Target, the RNase III domain of ribonuclease 3 from onion yellows phytoplasma: IQTLFQTLNITPQNLTLYKQALTHSSYSNEQNPPQEDNERLEFLGDAIVGLLMADYLYSQSKEDEGIMTKKRAQAVCERSLTIYAHNIELQNYLLLGKGEKNKDFNAKSIIADTFEALFGAIYLDLG

Starting binder, a nanobody (VHH): ELQLVESGGGLVQAGGSLTVSCAASGRTYIVLEMAWSRQAPGKERELVAGIDIFGDTKYADTVKGRFTISRDNAKNTLYLQMNSLKPEDTAMYYCAALWISVRGLRVEDWYWGQGTQVTVSG

Here is the predicted structure of the unmutated complex.
Amino acid sequence: IQTLFQTLNITPQNLTLYKQALTHSSYSNEQNPPQEDNERLEFLGDAIVGLLMADYLYSQSKEDEGIMTKKRAQAVCERSLTIYAHNIELQNYLLLGKGEKNKDFNAKSIIADTFEALFGAIYLDLG
Amino acid sequence: ELQLVESGGGLVQAGGSLTVSCAASGRTYIVLEMAWSRQAPGKERELVAGIDIFGDTKYADTVKGRFTISRDNAKNTLYLQMNSLKPEDTAMYYCAALWISVRGLRVEDWYWGQGTQVTVSG
């Protein structure tokens, strides 16, 4: 996790937020007592990533709202978020339960959600 | 911090072709837009070509039909294929990127690379 903070060039103030952001529900459900997963942070992070993309789109062109809405959706879709997450090697820090670790299946959705949750954690910790 | 590393510049004869590339490396972020600009001796820097994260491109009139910009979002690598090169294309070619800083949760100002020299003789 320290390598992730170096990659992001941040000095975390509350490590619990980042551990939560990296925790998929499959992992949290195996803990006793169950830990908080990243779903609420993902909800917050979705808004933050969307805001940053909207800011970019508004600042870079005079395109109408309909075009900007479609572009924002494209920029924050699962496929795009997966690319952003892989660029910071986020998959190396994700906490998954045993069943999820062994599946070559939903990695894109899980890592995309984790990327958004990371923005939520950064917002709460440093924002 | 973001680093932009240009490569592929060199000397080429008029009418020839050259590909320059630029890799965004170091601390990898969301790279929203990448562009090539150029500056010839005694002239102002001019935009040559740009490409955004959606694949939409723009070109200076002086290079349309001869130059092709492309990018690989998975590698954050930018390419410029230059064909039918003319002596007036001789310049230092700079890679630039606009990106989102995870640290500051904001869109950062354009960051520029060190440049790669393209010289067209002929």
């Amino acid at each position: 996790i320290q390598t992730l903070f170096q990659t992001l060039n941040i000095t975390p103030q509350n490590l619990t937020l980042y551990k939560q952001a990296l925790t998929h529900s499959s992992y949290s459900n195996e803990q006793n007592p169950p830990q908080e997963d990243n779903e609420r942070l993902e909800f917050l992070g979705d808004a933050i990533v969307g805001l940053l993309m909207a800011d970019y789109l508004y600042s870079q062109s005079k395109e109408d709202e309909g075009i900007m809405t479609k572009k924002r959706a494209q920029a924050v879709c699962e496929r795009s978020l997966t690319i952003y997450a892989h660029n910071i090697e986020l998959q190396n820090y994700l906490l998954l339960g045993k069943g999820e670790k062994n599946k070559d299946f939903n990695a894109k959705s899980i890592i995309a959600d984790t990327f958004e949750a990371l923005f939520g954690a950064i917002y709460l910790d440093l924002g | 911090e973001l680093q932009l590393v240009e490569s592929g510049g060199g000397l080429v004869q008029a009418g020839g072709s050259l590909t320059v590339s630029c890799a965004a490396s170091g601390r990898t972020y969301i790279v929203l837009e990448m562009a090539w600009s150029r500056q010839a001796p005694g002239k102002e820097r001019e935009l040559v070509a740009g490409i955004d994260i959606f694949g939409d491109t723009k070109y200076a009139d002086t290079v349309k039909g001869r130059f092709t910009i492309s990018r690989d979002n998975a590698k954050n690598t930018l390419y410029l294929q230059m064909n039918s090169l003319k002596p007036e294309d001789t310049a230092m070619y700079y890679c630039a990127a606009l990106w989102i800083s995870v640290r500051g949760l904001r869109v950062e100002d354009w960051y520029w690379g060190q440049g790669t020299q393209v010289t067209v003789s002929g």

The site was a largely helical, hydrophobic surface. The binder's CDR1 lay against target Met53, Tyr56, Tyr84 and Phe115, CDR2 reached target Leu57 and Lys71, and CDR3 covered a patch around target Phe119 and Ile122. All structures and outcomes were computed, so every change in binding is a prediction rather than a measurement. Substitutions are all in the binder, and numbering is sequential along each chain, not by an antibody scheme.

## Variant 1: Glu33Asp

Glu33 in CDR1 formed a hydrogen bond with target Tyr56. With Glu33Asp, predicted affinity was higher than at the start, and the substitution was kept. Aspartate retained the bond and also packed against the tyrosine, suggesting that the shorter side chain allowed a closer fit.

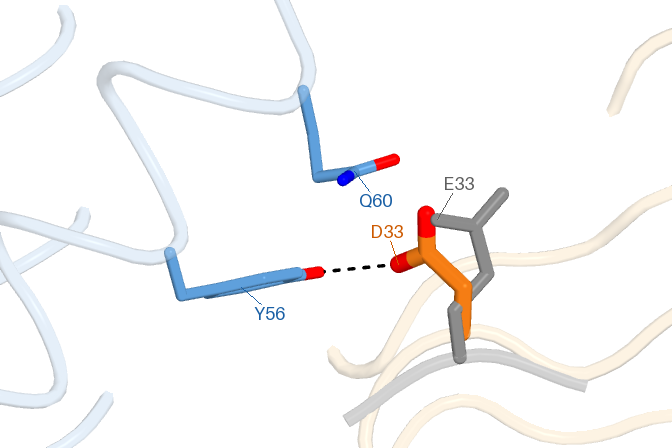
Glu33Asp near target Tyr56 and Gln60, with the old side chain gray, the new one orange and target residues blue. In every panel, a dashed line is a polar contact in that particular model; some don't hold up in repeat predictions, and the text doesn't count them.

## Variant 2: Val107Ala

Val107 in CDR3 rested against target Tyr56. Val107Ala ranked far lower than the best design so far and was dropped. Alanine made no lasting contact, probably because it was too short, and a new salt bridge from binder Arg106 to target Asp55 did not compensate.

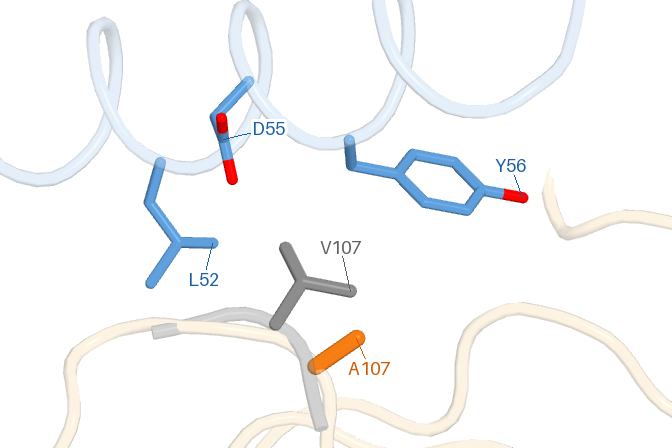
Val107Ala with target Leu52, Asp55 and Tyr56.

## Variant 3: Arg27Pro/Leu105Asp

Arg27 in CDR1 touched target Thr7, while Leu105 in CDR3 lay on target Phe119, Ile122 and Tyr123. Arg27Pro/Leu105Asp was predicted to impair binding and was not kept. Proline still met Thr7, but aspartate left the hydrophobic patch and only grazed target Leu52. A charge likely suited that patch poorly, although the proline may also have contributed.

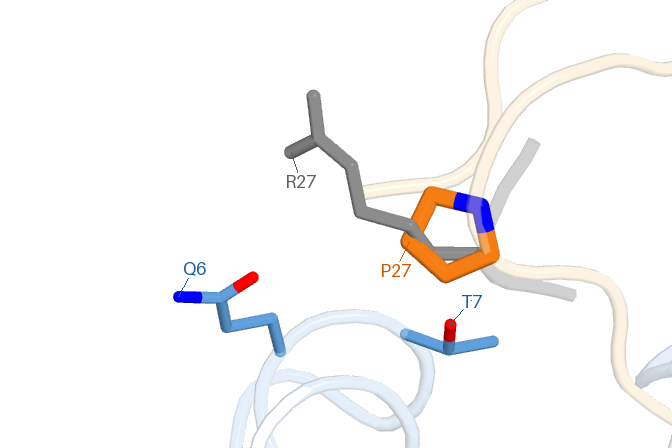
Arg27Pro with target Gln6 and Thr7.

## Variant 4: Phe54Pro

Phe54 in CDR2 sat among target Leu57, Lys71, Gln74 and Ala75. Predicted affinity was lower with Phe54Pro, so phenylalanine stayed. Proline reached Lys71 and Gln74 but lost the two nonpolar partners, presumably because its small ring could not fill the same space.

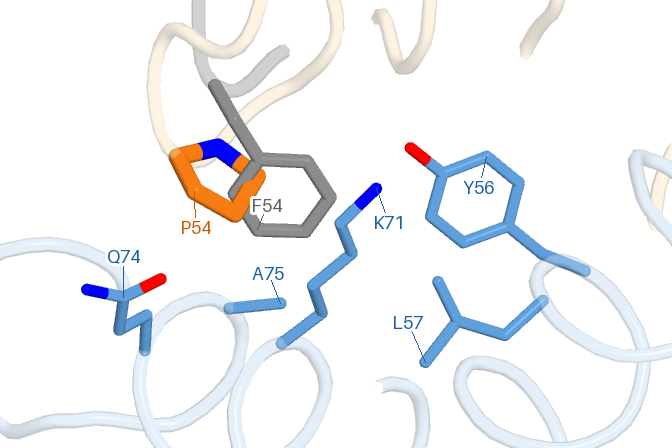
Phe54Pro with target Tyr56, Leu57, Lys71, Gln74 and Ala75.

## Variant 5: Ile100Asp

Ile100 in CDR3 contacted target Leu52 and Met53. Ile100Asp was predicted to be very harmful and was discarded. The binder could not be placed reliably, leaving its contacts unknown. The cost of burying a carboxylate against nonpolar side chains was a plausible cause.

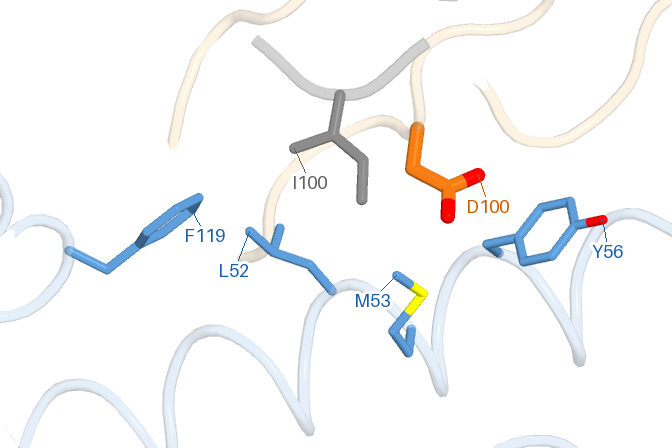
Ile100Asp laid onto the earlier design's pose, with target Leu52, Met53, Tyr56 and Phe119.

## Variant 6: Ile53Leu/Val102Ile

Ile53 in CDR2 touched target Tyr56, and Val102 in CDR3 touched target Phe119 and Ile122. Ile53Leu/Val102Ile was predicted to improve binding, and both substitutions were carried forward. Leu53 added packing against target Met53 and a backbone hydrogen bond to Tyr56. Ile102 kept Phe119 and exchanged Ile122 for target Leu8 and Phe115. Fuller hydrophobic packing may explain the gain, but neither substitution was tested alone.

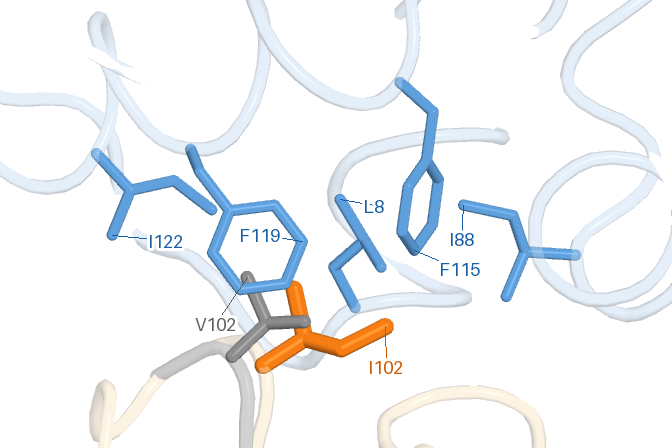
Val102Ile with target Leu8, Ile88, Phe115, Phe119 and Ile122.

## Variant 7: Arg27Leu/Leu105Met

Binder Arg27 now lay against target Thr7, Ile88 and Glu89, forming a salt bridge with the last. Binder Leu105 still covered target Phe119, Ile122 and Tyr123. Arg27Leu/Leu105Met ranked lower and was set aside. Leu27 kept only Thr7, whereas Met105 held the existing contacts and added target Ile48. This pointed to the losses at position 27, without ruling out a cost from methionine.

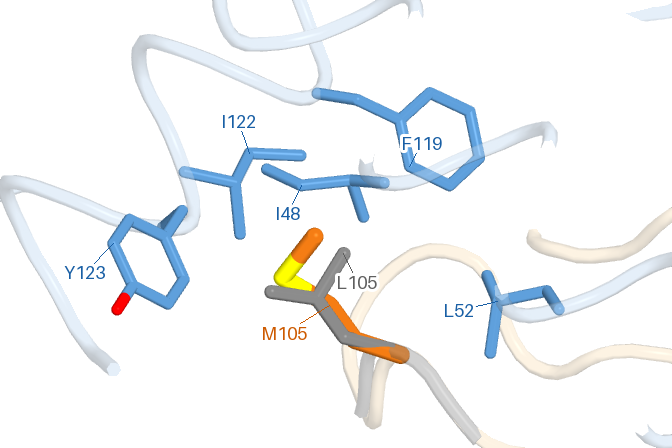
Leu105Met with target Ile48, Leu52, Phe119, Ile122 and Tyr123.

## Variant 8: Ile102Arg

Binder Ile102 nestled against target Leu8, Phe115 and Phe119. Ile102Arg gave a far lower predicted affinity and was rejected. Arginine instead contacted target Asn9 and Ile10, hydrogen bonding to the Asn9 backbone, and binder Arg27 lost its salt bridge. The new polar contact apparently could not replace packing in the hydrophobic cluster.

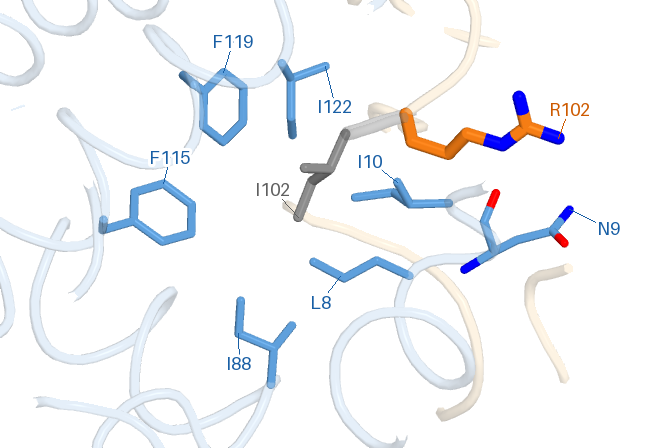
Ile102Arg with target Leu8, Asn9, Ile10, Phe115 and Phe119.

## Variant 9: Leu32Trp/Phe54Tyr

Leu32 in CDR1 met target Met53 and Tyr56, while binder Phe54 met target Tyr56, Leu57, Lys71, Gln74 and Ala75. Leu32Trp/Phe54Tyr was predicted to impair binding severely and was dropped. No dependable model of the complex emerged. Either larger side chain might have crowded the interface, but there were no reliable contacts to show this.

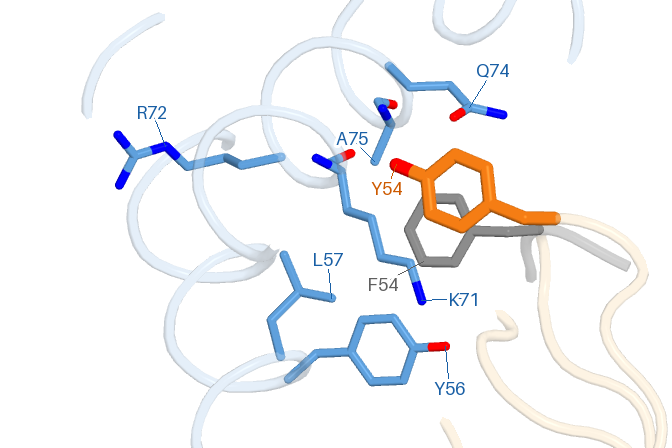
Phe54Tyr laid onto the earlier design's pose, with target Tyr56, Leu57, Lys71, Gln74 and Ala75.

## Variant 10: Thr28Gly

Thr28 in CDR1 leaned on target Leu8. Thr28Gly was predicted to be helpful, and this variant became the best design so far. Glycine only brushed target Thr7, Leu8 and Ile88, so the contacts did not explain the gain. Its backbone freedom may have let the loop settle more easily.

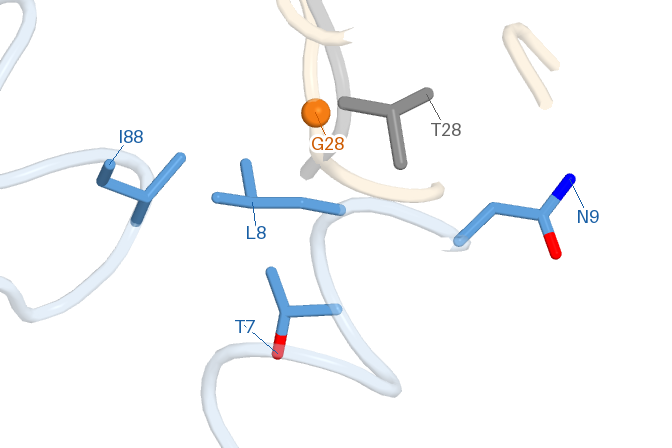
Thr28Gly with target Thr7, Leu8, Asn9 and Ile88.

## Variant 11: Ile30Asn/Leu105Val

Ile30 in CDR1 packed against target Met53, Tyr84 and Phe115, and binder Leu105 against target Phe119, Ile122 and Tyr123. Ile30Asn/Leu105Val ranked far lower and was not retained. Its position on the target was too uncertain to assign contacts. A polar residue at 30, a shorter one at 105, or both could have disrupted hydrophobic packing.

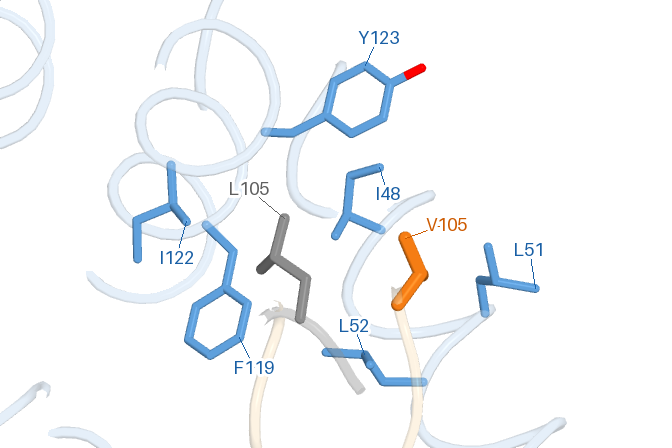
Leu105Val with target Ile48, Leu52, Phe119, Ile122 and Tyr123.

## Variant 12: Val107Leu

Binder Val107 now touched target Asp55 and Tyr56. Val107Leu was predicted to be harmless but offered no clear gain, so valine remained. Leucine kept both partners, although binder Leu53 lost contact with target Met53. Together with the alanine result, this suggested that the position needed enough bulk to reach Tyr56 and gained little from more.

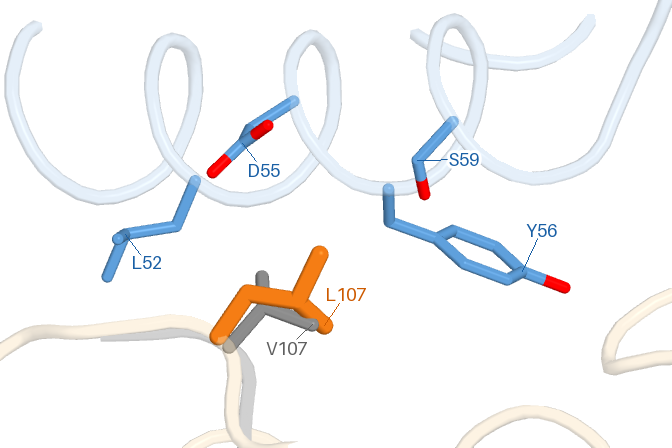
Val107Leu with target Leu52, Asp55, Tyr56 and Ser59.

## Variant 13: Gly28Leu/Leu98Tyr

Binder Gly28 skimmed target Thr7, Leu8 and Ile88, and Leu98 in CDR3 rested on target Tyr56 and Gln60. Predicted affinity was much lower with Gly28Leu/Leu98Tyr, and neither substitution was kept. Leu28 found no stable partner, Tyr98 retained only Tyr56, and the salt bridge from binder Arg27 to target Glu89 disappeared. Added bulk at either position may have displaced the loops.

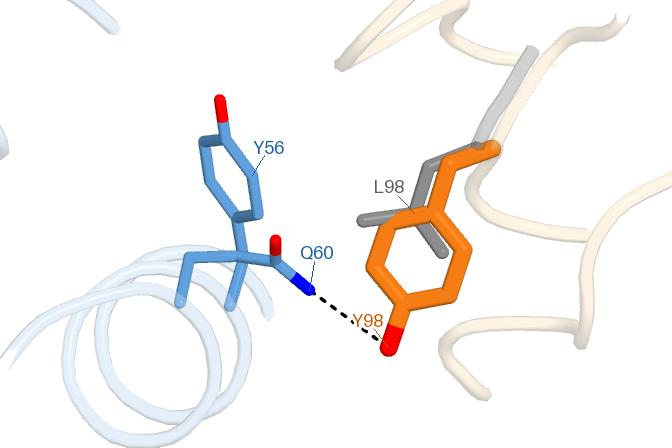
Leu98Tyr with target Tyr56 and Gln60.

## Variant 14: Asp33Leu

Binder Asp33 both packed against target Tyr56 and hydrogen bonded to it. Asp33Leu was predicted to be harmful, and aspartate was retained. Leucine preserved the packing but not the bond, while binder Leu53 shifted from target Met53 and Tyr56 to Ala75. The polar contact therefore seemed to help organize this region.

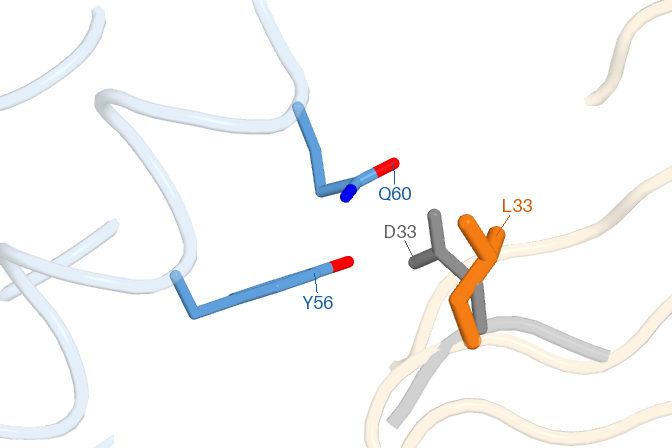
Asp33Leu with target Tyr56 and Gln60.

## Variant 15: Ile102Phe

Binder Ile102 lay among target Leu8, Phe115 and Phe119. Ile102Phe ranked lower than the best design so far and was not adopted. Phenylalanine kept those partners and added target Ile88, so contacts alone did not account for the decline. The rigid ring may have fitted less comfortably.

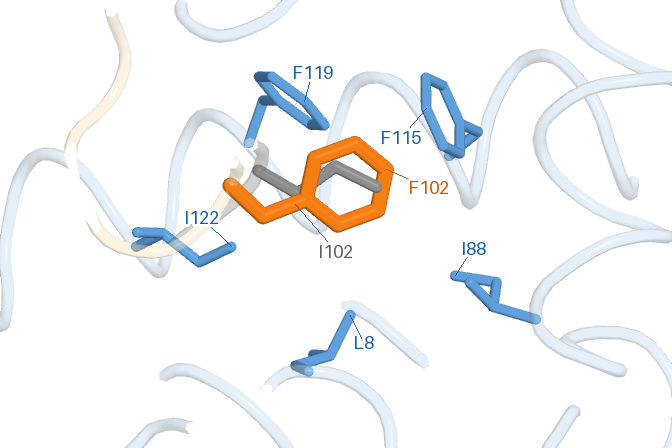
Ile102Phe with target Leu8, Ile88, Phe115, Phe119 and Ile122.

## The final design and the target's preferences

The best design overall, variant 10: ELQLVESGGGLVQAGGSLTVSCAASGRGYIVLDMAWSRQAPGKERELVAGIDLFGDTKYADTVKGRFTISRDNAKNTLYLQMNSLKPEDTAMYYCAALWISIRGLRVEDWYWGQGTQVTVSG

It carried Thr28Gly/Glu33Asp/Ile53Leu/Val102Ile, ranked far higher than the start and had a confidently predicted interface.

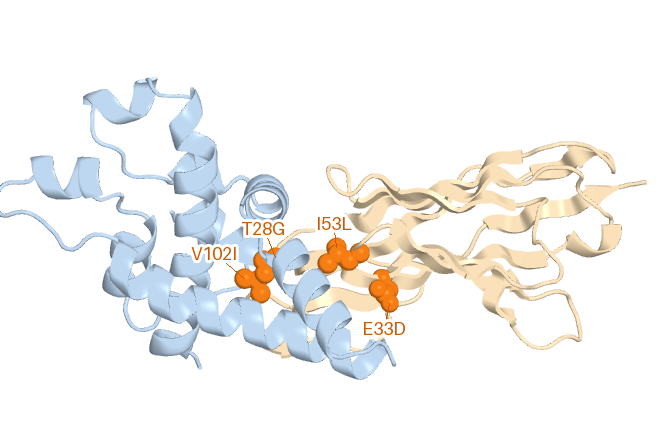
The final complex, with the target pale blue, the binder pale orange and side chains that differ from the start as orange spheres.

The predictions favored a binder that covered the hydrophobic helices with medium-sized aliphatic side chains. Binder Ile30, Leu32, Leu53 and Ile100 surrounded target Met53, while binder Ile102 and Leu105 covered the patch around target Phe119. Target Tyr56 was best served by a short hydrogen-bonding partner, binder Asp33, with Leu98 and either valine or leucine at 107 alongside. At the edges, the preferred binder had aromatic Phe54 against target Leu57 and Ala75, glycine at 28, and Arg27 paired with target Glu89.

The predictions disfavored aspartate at binder position 100, arginine or phenylalanine at 102, alanine at 107, proline at 54 and leucine at 33. Evidence against replacing binder Arg27, Ile30, Leu32, Leu98 or Leu105 was less direct, because these changed only in pairs. Overall, matching shape and polarity appeared to matter more than adding bulk or contacts.